# Side-chain substitutions in a minibinder against a STAS domain

The starting design was a 63-residue minibinder that laid two helices against a STAS domain from Nitrosomonas. None of the designs was made or assayed, and all structures and binding effects are predictions.

Target sequence: MHRCGESSVAGTDARIRLEGNRLFVGGPVTYDNVVEVIRTGDAAIKADDMLIDLAGVTWVDSSAVSMLLEWMRTAQTYDRRIEFINLPSNLADLIELYDVGSLIPTDKPAESV

Starting design: SQEELEILKSQKSIWEDLLSEAARKIKNLPEGEVKERRRLEKQYRNVAEVIMEIHNMIQALEN

Predicted complex (target, then binder):
């Protein structure tokens, strides 16, 4: 019995990879794929504090903001600490557009008080 | 899936709170702040569009 598995016609959409307590998000984050990305990150955050690296994120729509907000809510619910690093400028622009920067602390100096 | 639906409903709730906050800001904006009113009204419409998109995704999963 010899079945040739399909060579991946893998969606090369968003990628999410967990390495220890660092979560790497890459590729586009859009409504087409965001629920899977959110689910994976939620599971990781429920288990541990998390450093979330967004350097690989390329194309975004409002679902990327939804993703960040959901992960903040999950972290609060499970009493976890999370941090977003390497926020791409297109996502930062959306955060400003929706005026949610106070809900998504990124690049804030710890000494600003 | 049922977990997927719960995630979408949670997201919709978050954006609905943002919509209410934008509406409150518009209501409280002093007269004569034309540029800020336009900005807030655009923000309100942008958030409403997000809510509609999430609503459509929920409907697709429930139907």
């Amino acid at each position: 019995m010899h079945r040739c598995g399909e060579s991946s016609v893998a969606g090369t959409d968003a990628r999410i990879r967990l390495e220890g307590n660092r979560l790497f998000v890459g590729g586009p984050v859009t409504y087409d794929n965001v629920v899977e990305v959110i689910r994976t990150g939620d599971a990781a955050i429920k288990a541990d504090d998390m450093l979330i690296d967004l350097a690989g994120v390329t194309w975004v729509d409002s679902s990327a903001v939804s993703m960040l907000l959901e992960w903040m809510r999950t972290a609060q619910t499970y009493d976890r600490r999370i941090e977003f690093i390497n926020l791409p400028s297109n996502l930062a622009d959306l955060i400003e557009l929706y005026d949610v920067g106070s809900l998504i602390p990124t690049d804030k100096p710890a000494e600003s008080v | 899936s049922q977990e997927e639906l719960e995630i979408l409903k949670s997201q919709k709730s978050i954006w609905e709170d943002l919509l209410s906050e934008a509406a409150r800001k518009i209501k409280n904006l002093p007269e004569g702040e034309v540029k800020e009113r336009r900005r807030l009204e655009k923000q309100y419409r942008n958030v409403a569009e997000v809510i509609m998109e999430i609503h459509n995704m929920i409907q697709a999963l429930e139907n």

Along the binder's first helix, E3, E4 and I7 covered target V35, I38 and R39. Binder S10, Q11, I14 and W15 faced the target helix running from V65 to R73, while binder L18 touched target V100 and binder K25 paired with target D99. On the second helix, Q43, N46, V47 and V50 gathered around target Y98, and binder I54 and M57 rested on target Y31.

Each trial was built on and compared with the best design so far, called the reference. Substitutions always refer to the binder.

## Along the first helix

In trial 1, L18I was expected to enhance affinity. Leucine had touched only target V100, whereas isoleucine reached L103 as well. The two side chains are the same size but branch at different carbons, so shape probably improved the fit to this nonpolar patch. Binder D17 also gained a salt bridge to target R73, and binder N46 a hydrogen bond to the backbone of target L97. The variant became the reference.

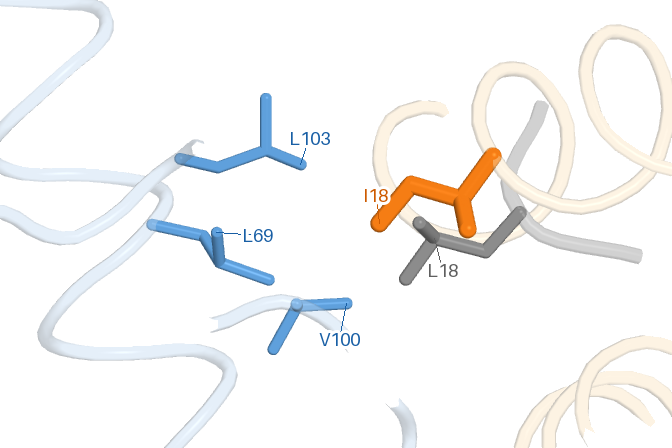
L18I is shown with the old side chain in gray, the new one in orange, and target L69, V100 and L103 in blue. In every panel, a dashed line is a polar contact in that particular model; the discussion ignores those that don't recur across predictions.

Trial 2, E4D/I18K, lowered predicted affinity and was set aside. Binder D4 stayed on target V35 and added a salt bridge to target R39. Binder K18 formed a salt bridge and a backbone hydrogen bond with target D99 but gave up target L103, and binder I14 lost its packing on target L69 and E70. Exposed ion pairs may have been poor compensation for lost packing, although neither substitution was tried alone.

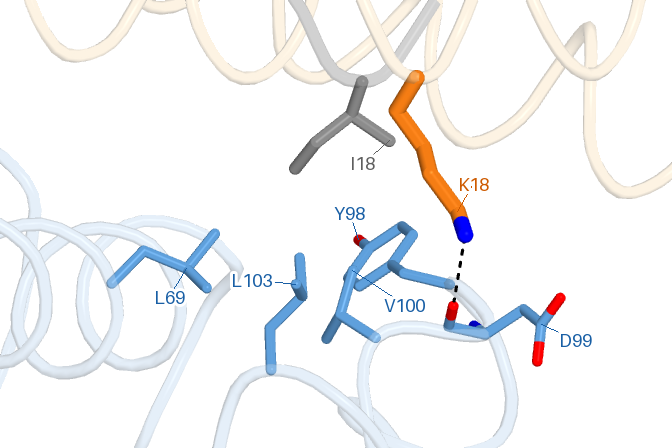
I18K is shown with target L69, Y98, D99, V100 and L103.

With L8R in trial 3, expected affinity was about the same, and the reference stood. Arginine lay against target Y31 as leucine had, and added a hydrogen bond to its backbone, while the bridge from binder D17 to target R73 disappeared. A new hydrogen bond need not bring a net gain, because both partners must give up bonds to water.

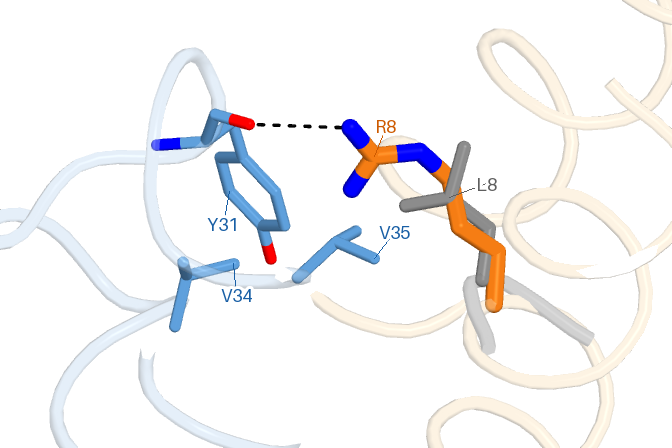
L8R is shown beside target Y31, V34 and V35.

## Around target L69 and Y98

W15F/I18F, in trial 4, was expected to reduce affinity sharply. In the reference, binder W15 lay against target V65, L69 and Y98 and hydrogen-bonded to S66, while binder I18 covered target V100 and L103. The variant could not be placed reliably, so its contacts are unknown. Phenylalanine lacks tryptophan's hydrogen-bond donor and is bulkier than isoleucine, and either difference could have mattered.

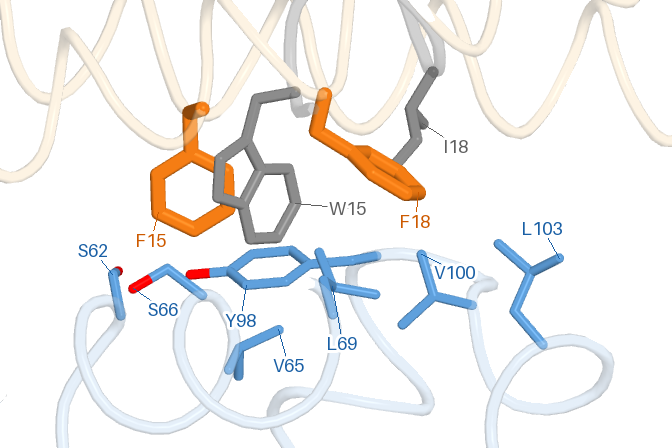
W15F/I18F is shown with target V65, S66, L69, Y98, V100 and L103.

Trial 5 introduced I14W/W15M, and predicted affinity fell steeply. Binder I14 had fitted against target L69, E70 and R73, next to W15, but no dependable binding arrangement emerged for the variant. A tryptophan one position earlier points in a different direction from the helix, so it probably could not stand in for the ring removed at position 15.

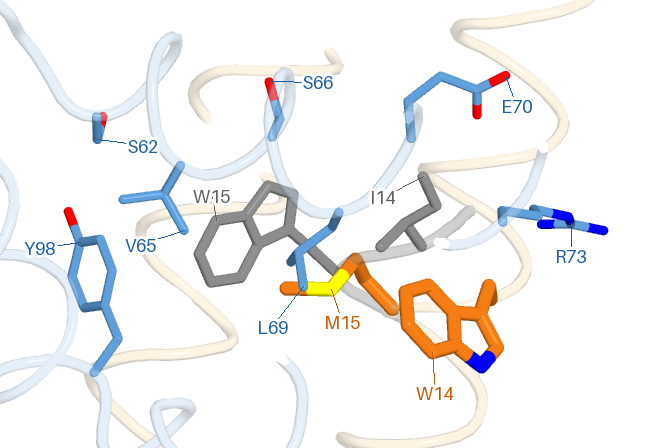
I14W/W15M is shown with target V65, S66, L69, E70, R73 and Y98.

In trial 6, V47N on the second helix reduced expected affinity. Both side chains only grazed target Y98, but binder Q43 lost its hydrogen bond to the backbone of that tyrosine. Direct contacts explain little here. A polar amide may have unsettled the binder's own packing, which could matter even at a position with so little target contact.

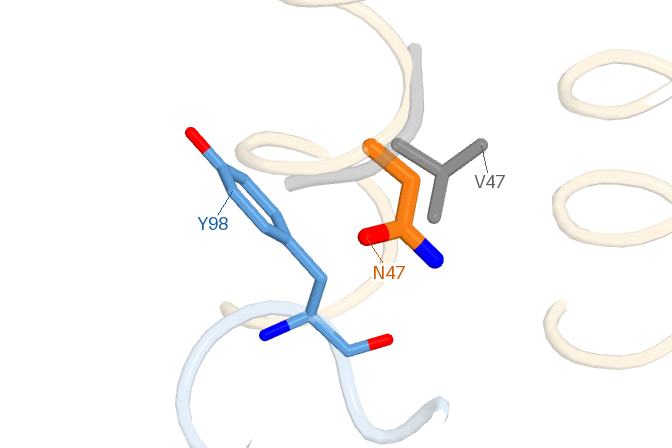
V47N is shown beside target Y98.

Trial 7, S10N, left predicted affinity essentially unchanged, and serine was retained. Both residues hydrogen-bonded to target E70. A hydroxyl and an amide can each donate to a carboxylate, which probably made them interchangeable here.

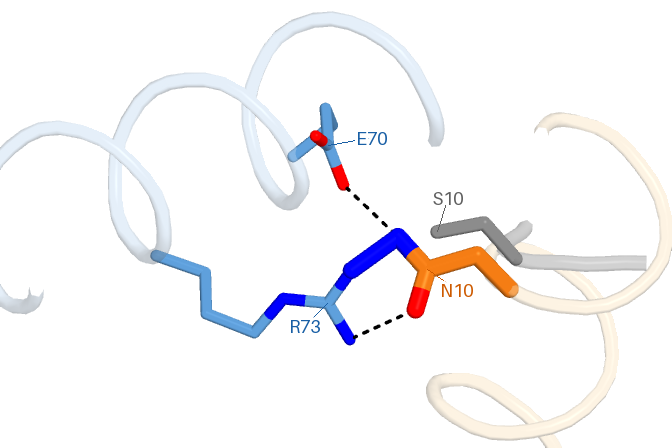
S10N is shown with target E70 and R73.

For I14F in trial 8, a large reduction in affinity was predicted. Phenylalanine kept target L69 and reached L103, but left target E70 and R73. Binder I7 also came off target V35, and binder D17 lost its salt bridge. New hydrogen bonds from binder S10 and Q11 did not rescue the design. The rigid ring seems to have been too bulky for the space isoleucine occupied, disturbing contacts along the helix.

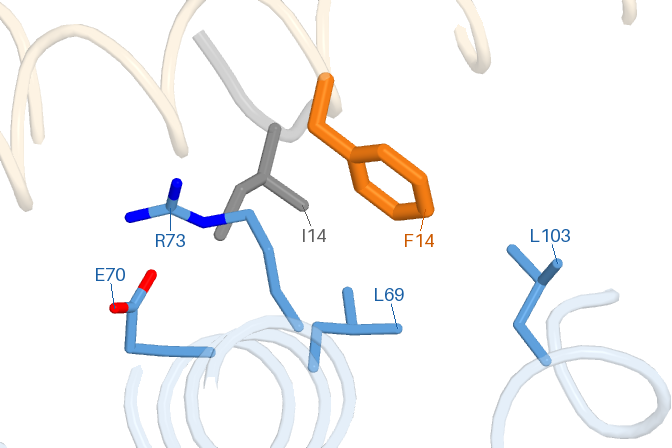
I14F is shown with target L69, E70, R73 and L103.

N46P, in trial 9, was expected to reduce affinity. Proline still touched target L97 and Y98, but could not make asparagine's hydrogen bond to the L97 backbone. The bond from binder Q43 to the backbone of target Y98 vanished too. Proline has no backbone NH and tends to distort helices, which may have added to the cost.

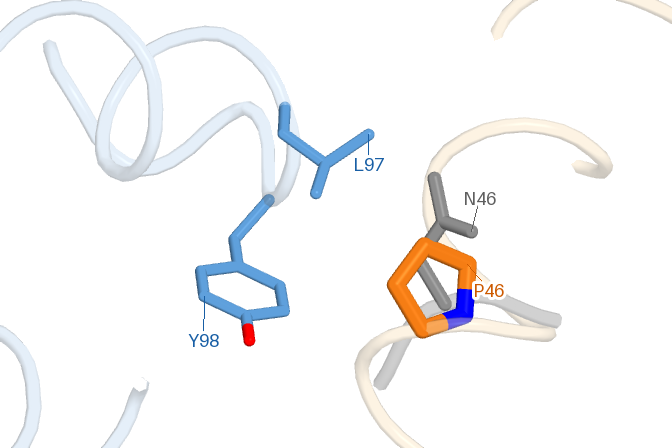
N46P is shown beside target L97 and Y98.

## The faces of both helices

Trial 10 combined I7N/V50S and greatly reduced predicted affinity. Binder I7 had rested on target V35, and binder V50 on target S62 and Y98, but the variant's position on the target was uncertain. Each helix had exchanged a nonpolar contact residue for a polar one that is more costly to bury. That was a plausible cause, though the share of each substitution is unknown.

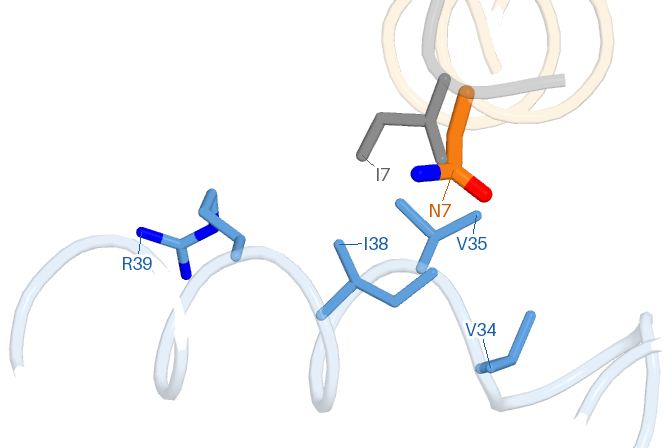
I7N is shown with target V34, V35, I38 and R39.

In trial 11, N46H lowered expected affinity. Like proline, histidine stayed against target L97 and Y98 without the hydrogen bond to the L97 backbone, and the salt bridge of binder D17 was again lost. Since histidine is far easier to accommodate in a helix, the two trials together suggested that asparagine's reach and hydrogen-bond geometry mattered.

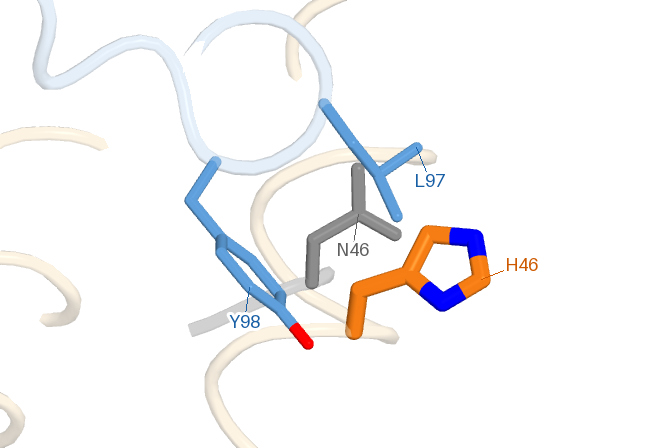
N46H is shown beside target L97 and Y98.

W15L/R39K, in trial 12, was expected to weaken binding greatly. The binder's own R39 had formed a salt bridge with target D99, and the variant gave no trustworthy complex for comparison. Lysine preserves the positive charge, whereas leucine has neither tryptophan's broad ring nor its donor for target S66. Position 15 was therefore the likelier cause, although this pair did not isolate it.

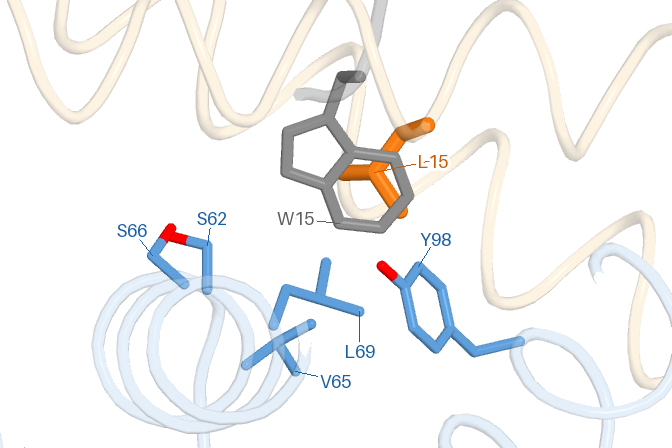
W15L is shown with target S62, V65, S66, L69 and Y98.

Trial 13, S13Q/W15I, also brought a large drop in predicted affinity. Binder S13 had only brushed target R73, while binder W15 had spanned target V65, L69 and Y98. The new side chains could not be located with confidence, but a compact isoleucine was unlikely to cover the same surface as tryptophan.

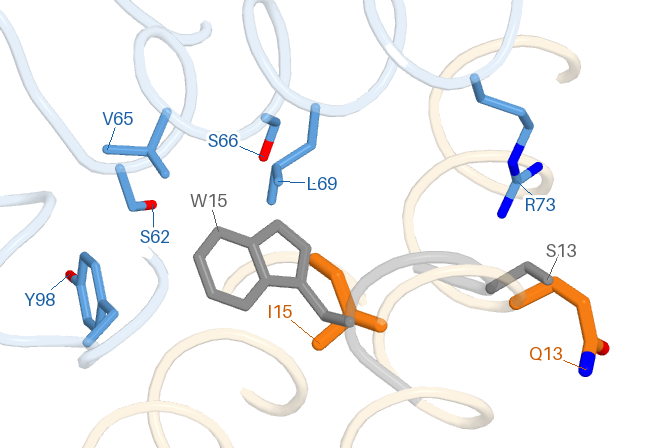
S13Q/W15I is laid onto the reference's pose, with target V65, S66, L69, R73 and Y98.

With E4I/D17A in trial 14, affinity was expected to decline. Binder I4 touched target V35 just as glutamate had, while alanine at position 17 lost the salt bridge to target R73 and made no lasting contact. That loss may have contributed, but the bridge had also disappeared in trial 3 without a net penalty, so the contacts do not settle the cause.

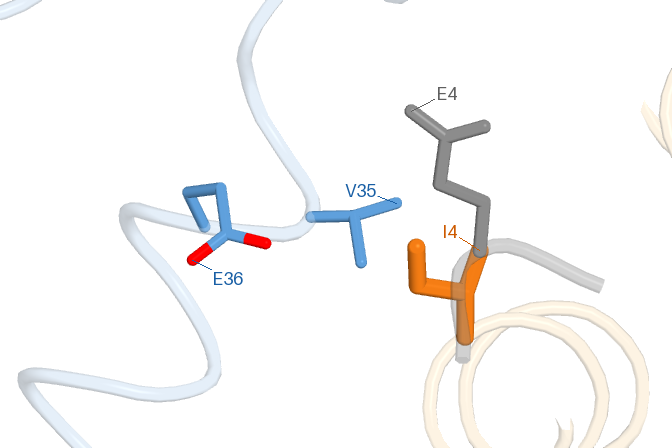
E4I is shown with target V35 and E36.

V47I/H55F made little difference to predicted affinity in trial 15 and was not kept. Isoleucine skimmed target Y98 as valine had, and neither residue at binder position 55 engaged the target consistently. Set beside V47N, this suggested that position 47 preferred a nonpolar side chain but had some latitude in size.

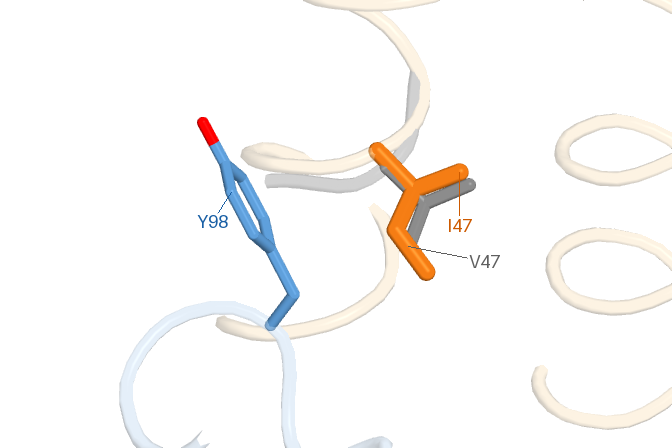
V47I is shown beside target Y98.

In trial 16, W15E was expected to reduce affinity severely. No reliable placement was found, as with every earlier replacement of W15, and this time no second substitution could share the blame. Glutamate would bring a charge to the largely nonpolar surface of target V65, L69 and Y98. Since the variants with nonpolar replacements had fared poorly too, the site probably required tryptophan's combination of size, flatness and a donor for target S66.

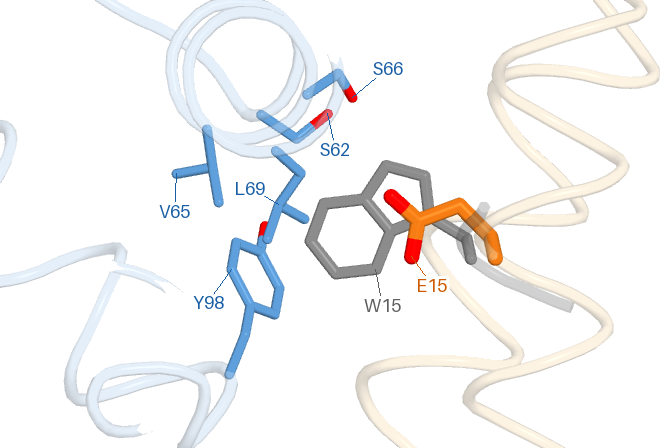
W15E is laid onto the reference's pose, with target S62, V65, S66, L69 and Y98.

## Around target V35 and I38

Trial 17, Q11L, enhanced predicted affinity. Leucine kept glutamine's contacts with target I38 and S66 and extended to E70. Glutamine had made no hydrogen bond to the target there, so a nonpolar, helix-favoring residue probably filled the space at a lower cost in lost hydration. Target R73 meanwhile exchanged its salt bridge with binder D17 for a hydrogen bond with binder S10. Q11L joined L18I in the reference.

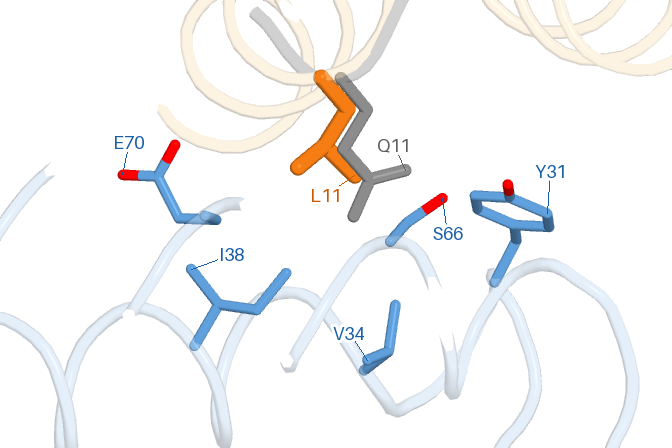
Q11L is shown with target Y31, V34, I38, S66 and E70.

E3Y/E4W, in trial 18, was expected to enhance affinity, and both substitutions were carried forward. Binder position 3 gave up a salt bridge to target R39, and the tyrosine instead lay across target V35, E36 and R39. Binder W4 remained on target V35, and each new residue hydrogen-bonded to target E36. Broader packing and less negative charge near E36 may both have helped, but the gain belongs to the pair.

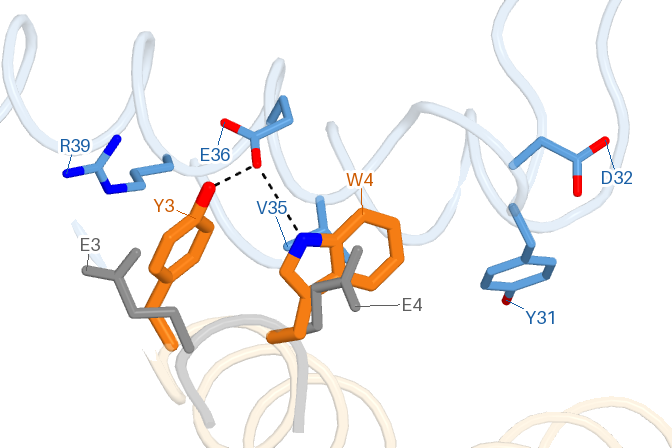
E3Y/E4W is shown with target Y31, D32, V35, E36 and R39.

In trial 19, I7M/L8F raised expected affinity and became the reference. Methionine kept isoleucine's contacts with target V35 and I38 and exchanged target R39 for E70. Phenylalanine touched both target Y31 and V35, where leucine in the preceding reference had met only V35. Binder E53 gained a hydrogen bond to target Y31, while binder Y3 and S10 lost theirs to target E36 and E70, respectively. Better nonpolar coverage by the pair may have outweighed those losses.

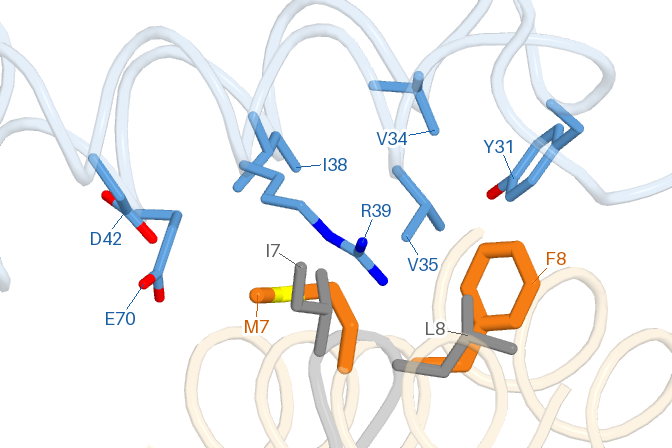
I7M/L8F is shown with target Y31, V35, I38, R39 and E70.

## The whole interface

The best design overall carried E3Y/E4W/I7M/L8F/Q11L/L18I. Its predicted affinity was far higher than that of the starting design, and its interface was modelled with confidence.

Final design: SQYWLEMFKSLKSIWEDILSEAARKIKNLPEGEVKERRRLEKQYRNVAEVIMEIHNMIQALEN

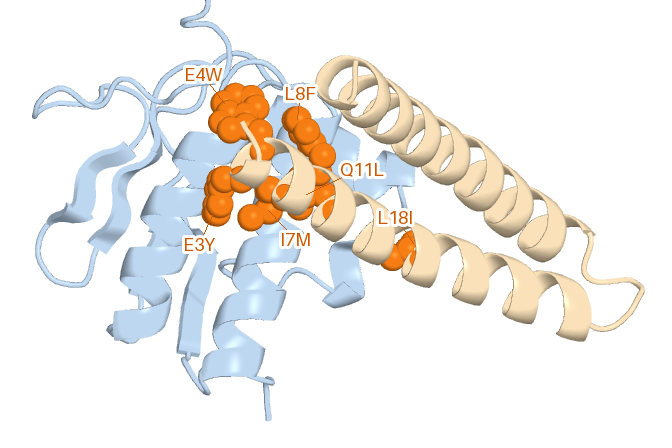
The final complex is shown with the target in pale blue, the binder in pale orange, and side chains that differ from the start as orange spheres.

The predictions favored a binder anchored by tryptophan at position 15, lying on target V65, L69 and Y98 and bonded to S66. They preferred isoleucine on either side, at position 14 against target L69, E70 and R73 and at position 18 against target V100 and L103. Toward the binder's N terminus, they favored leucine at 11, methionine at 7 together with phenylalanine at 8, and tyrosine at 3 together with tryptophan at 4, covering the surface around target Y31, V35 and I38.

Polar residues suited places with a well-positioned partner: asparagine at binder position 46 for the backbone of target L97, and serine or asparagine at position 10 near target E70 and R73. The predictions also supported keeping binder position 47 nonpolar and, less certainly, position 50. They weighed against replacing W15, placing a large ring at 14, or putting proline or histidine at 46. On the evidence of paired substitutions, they also disfavored trading nonpolar packing for polar or charged groups, even when new salt bridges formed.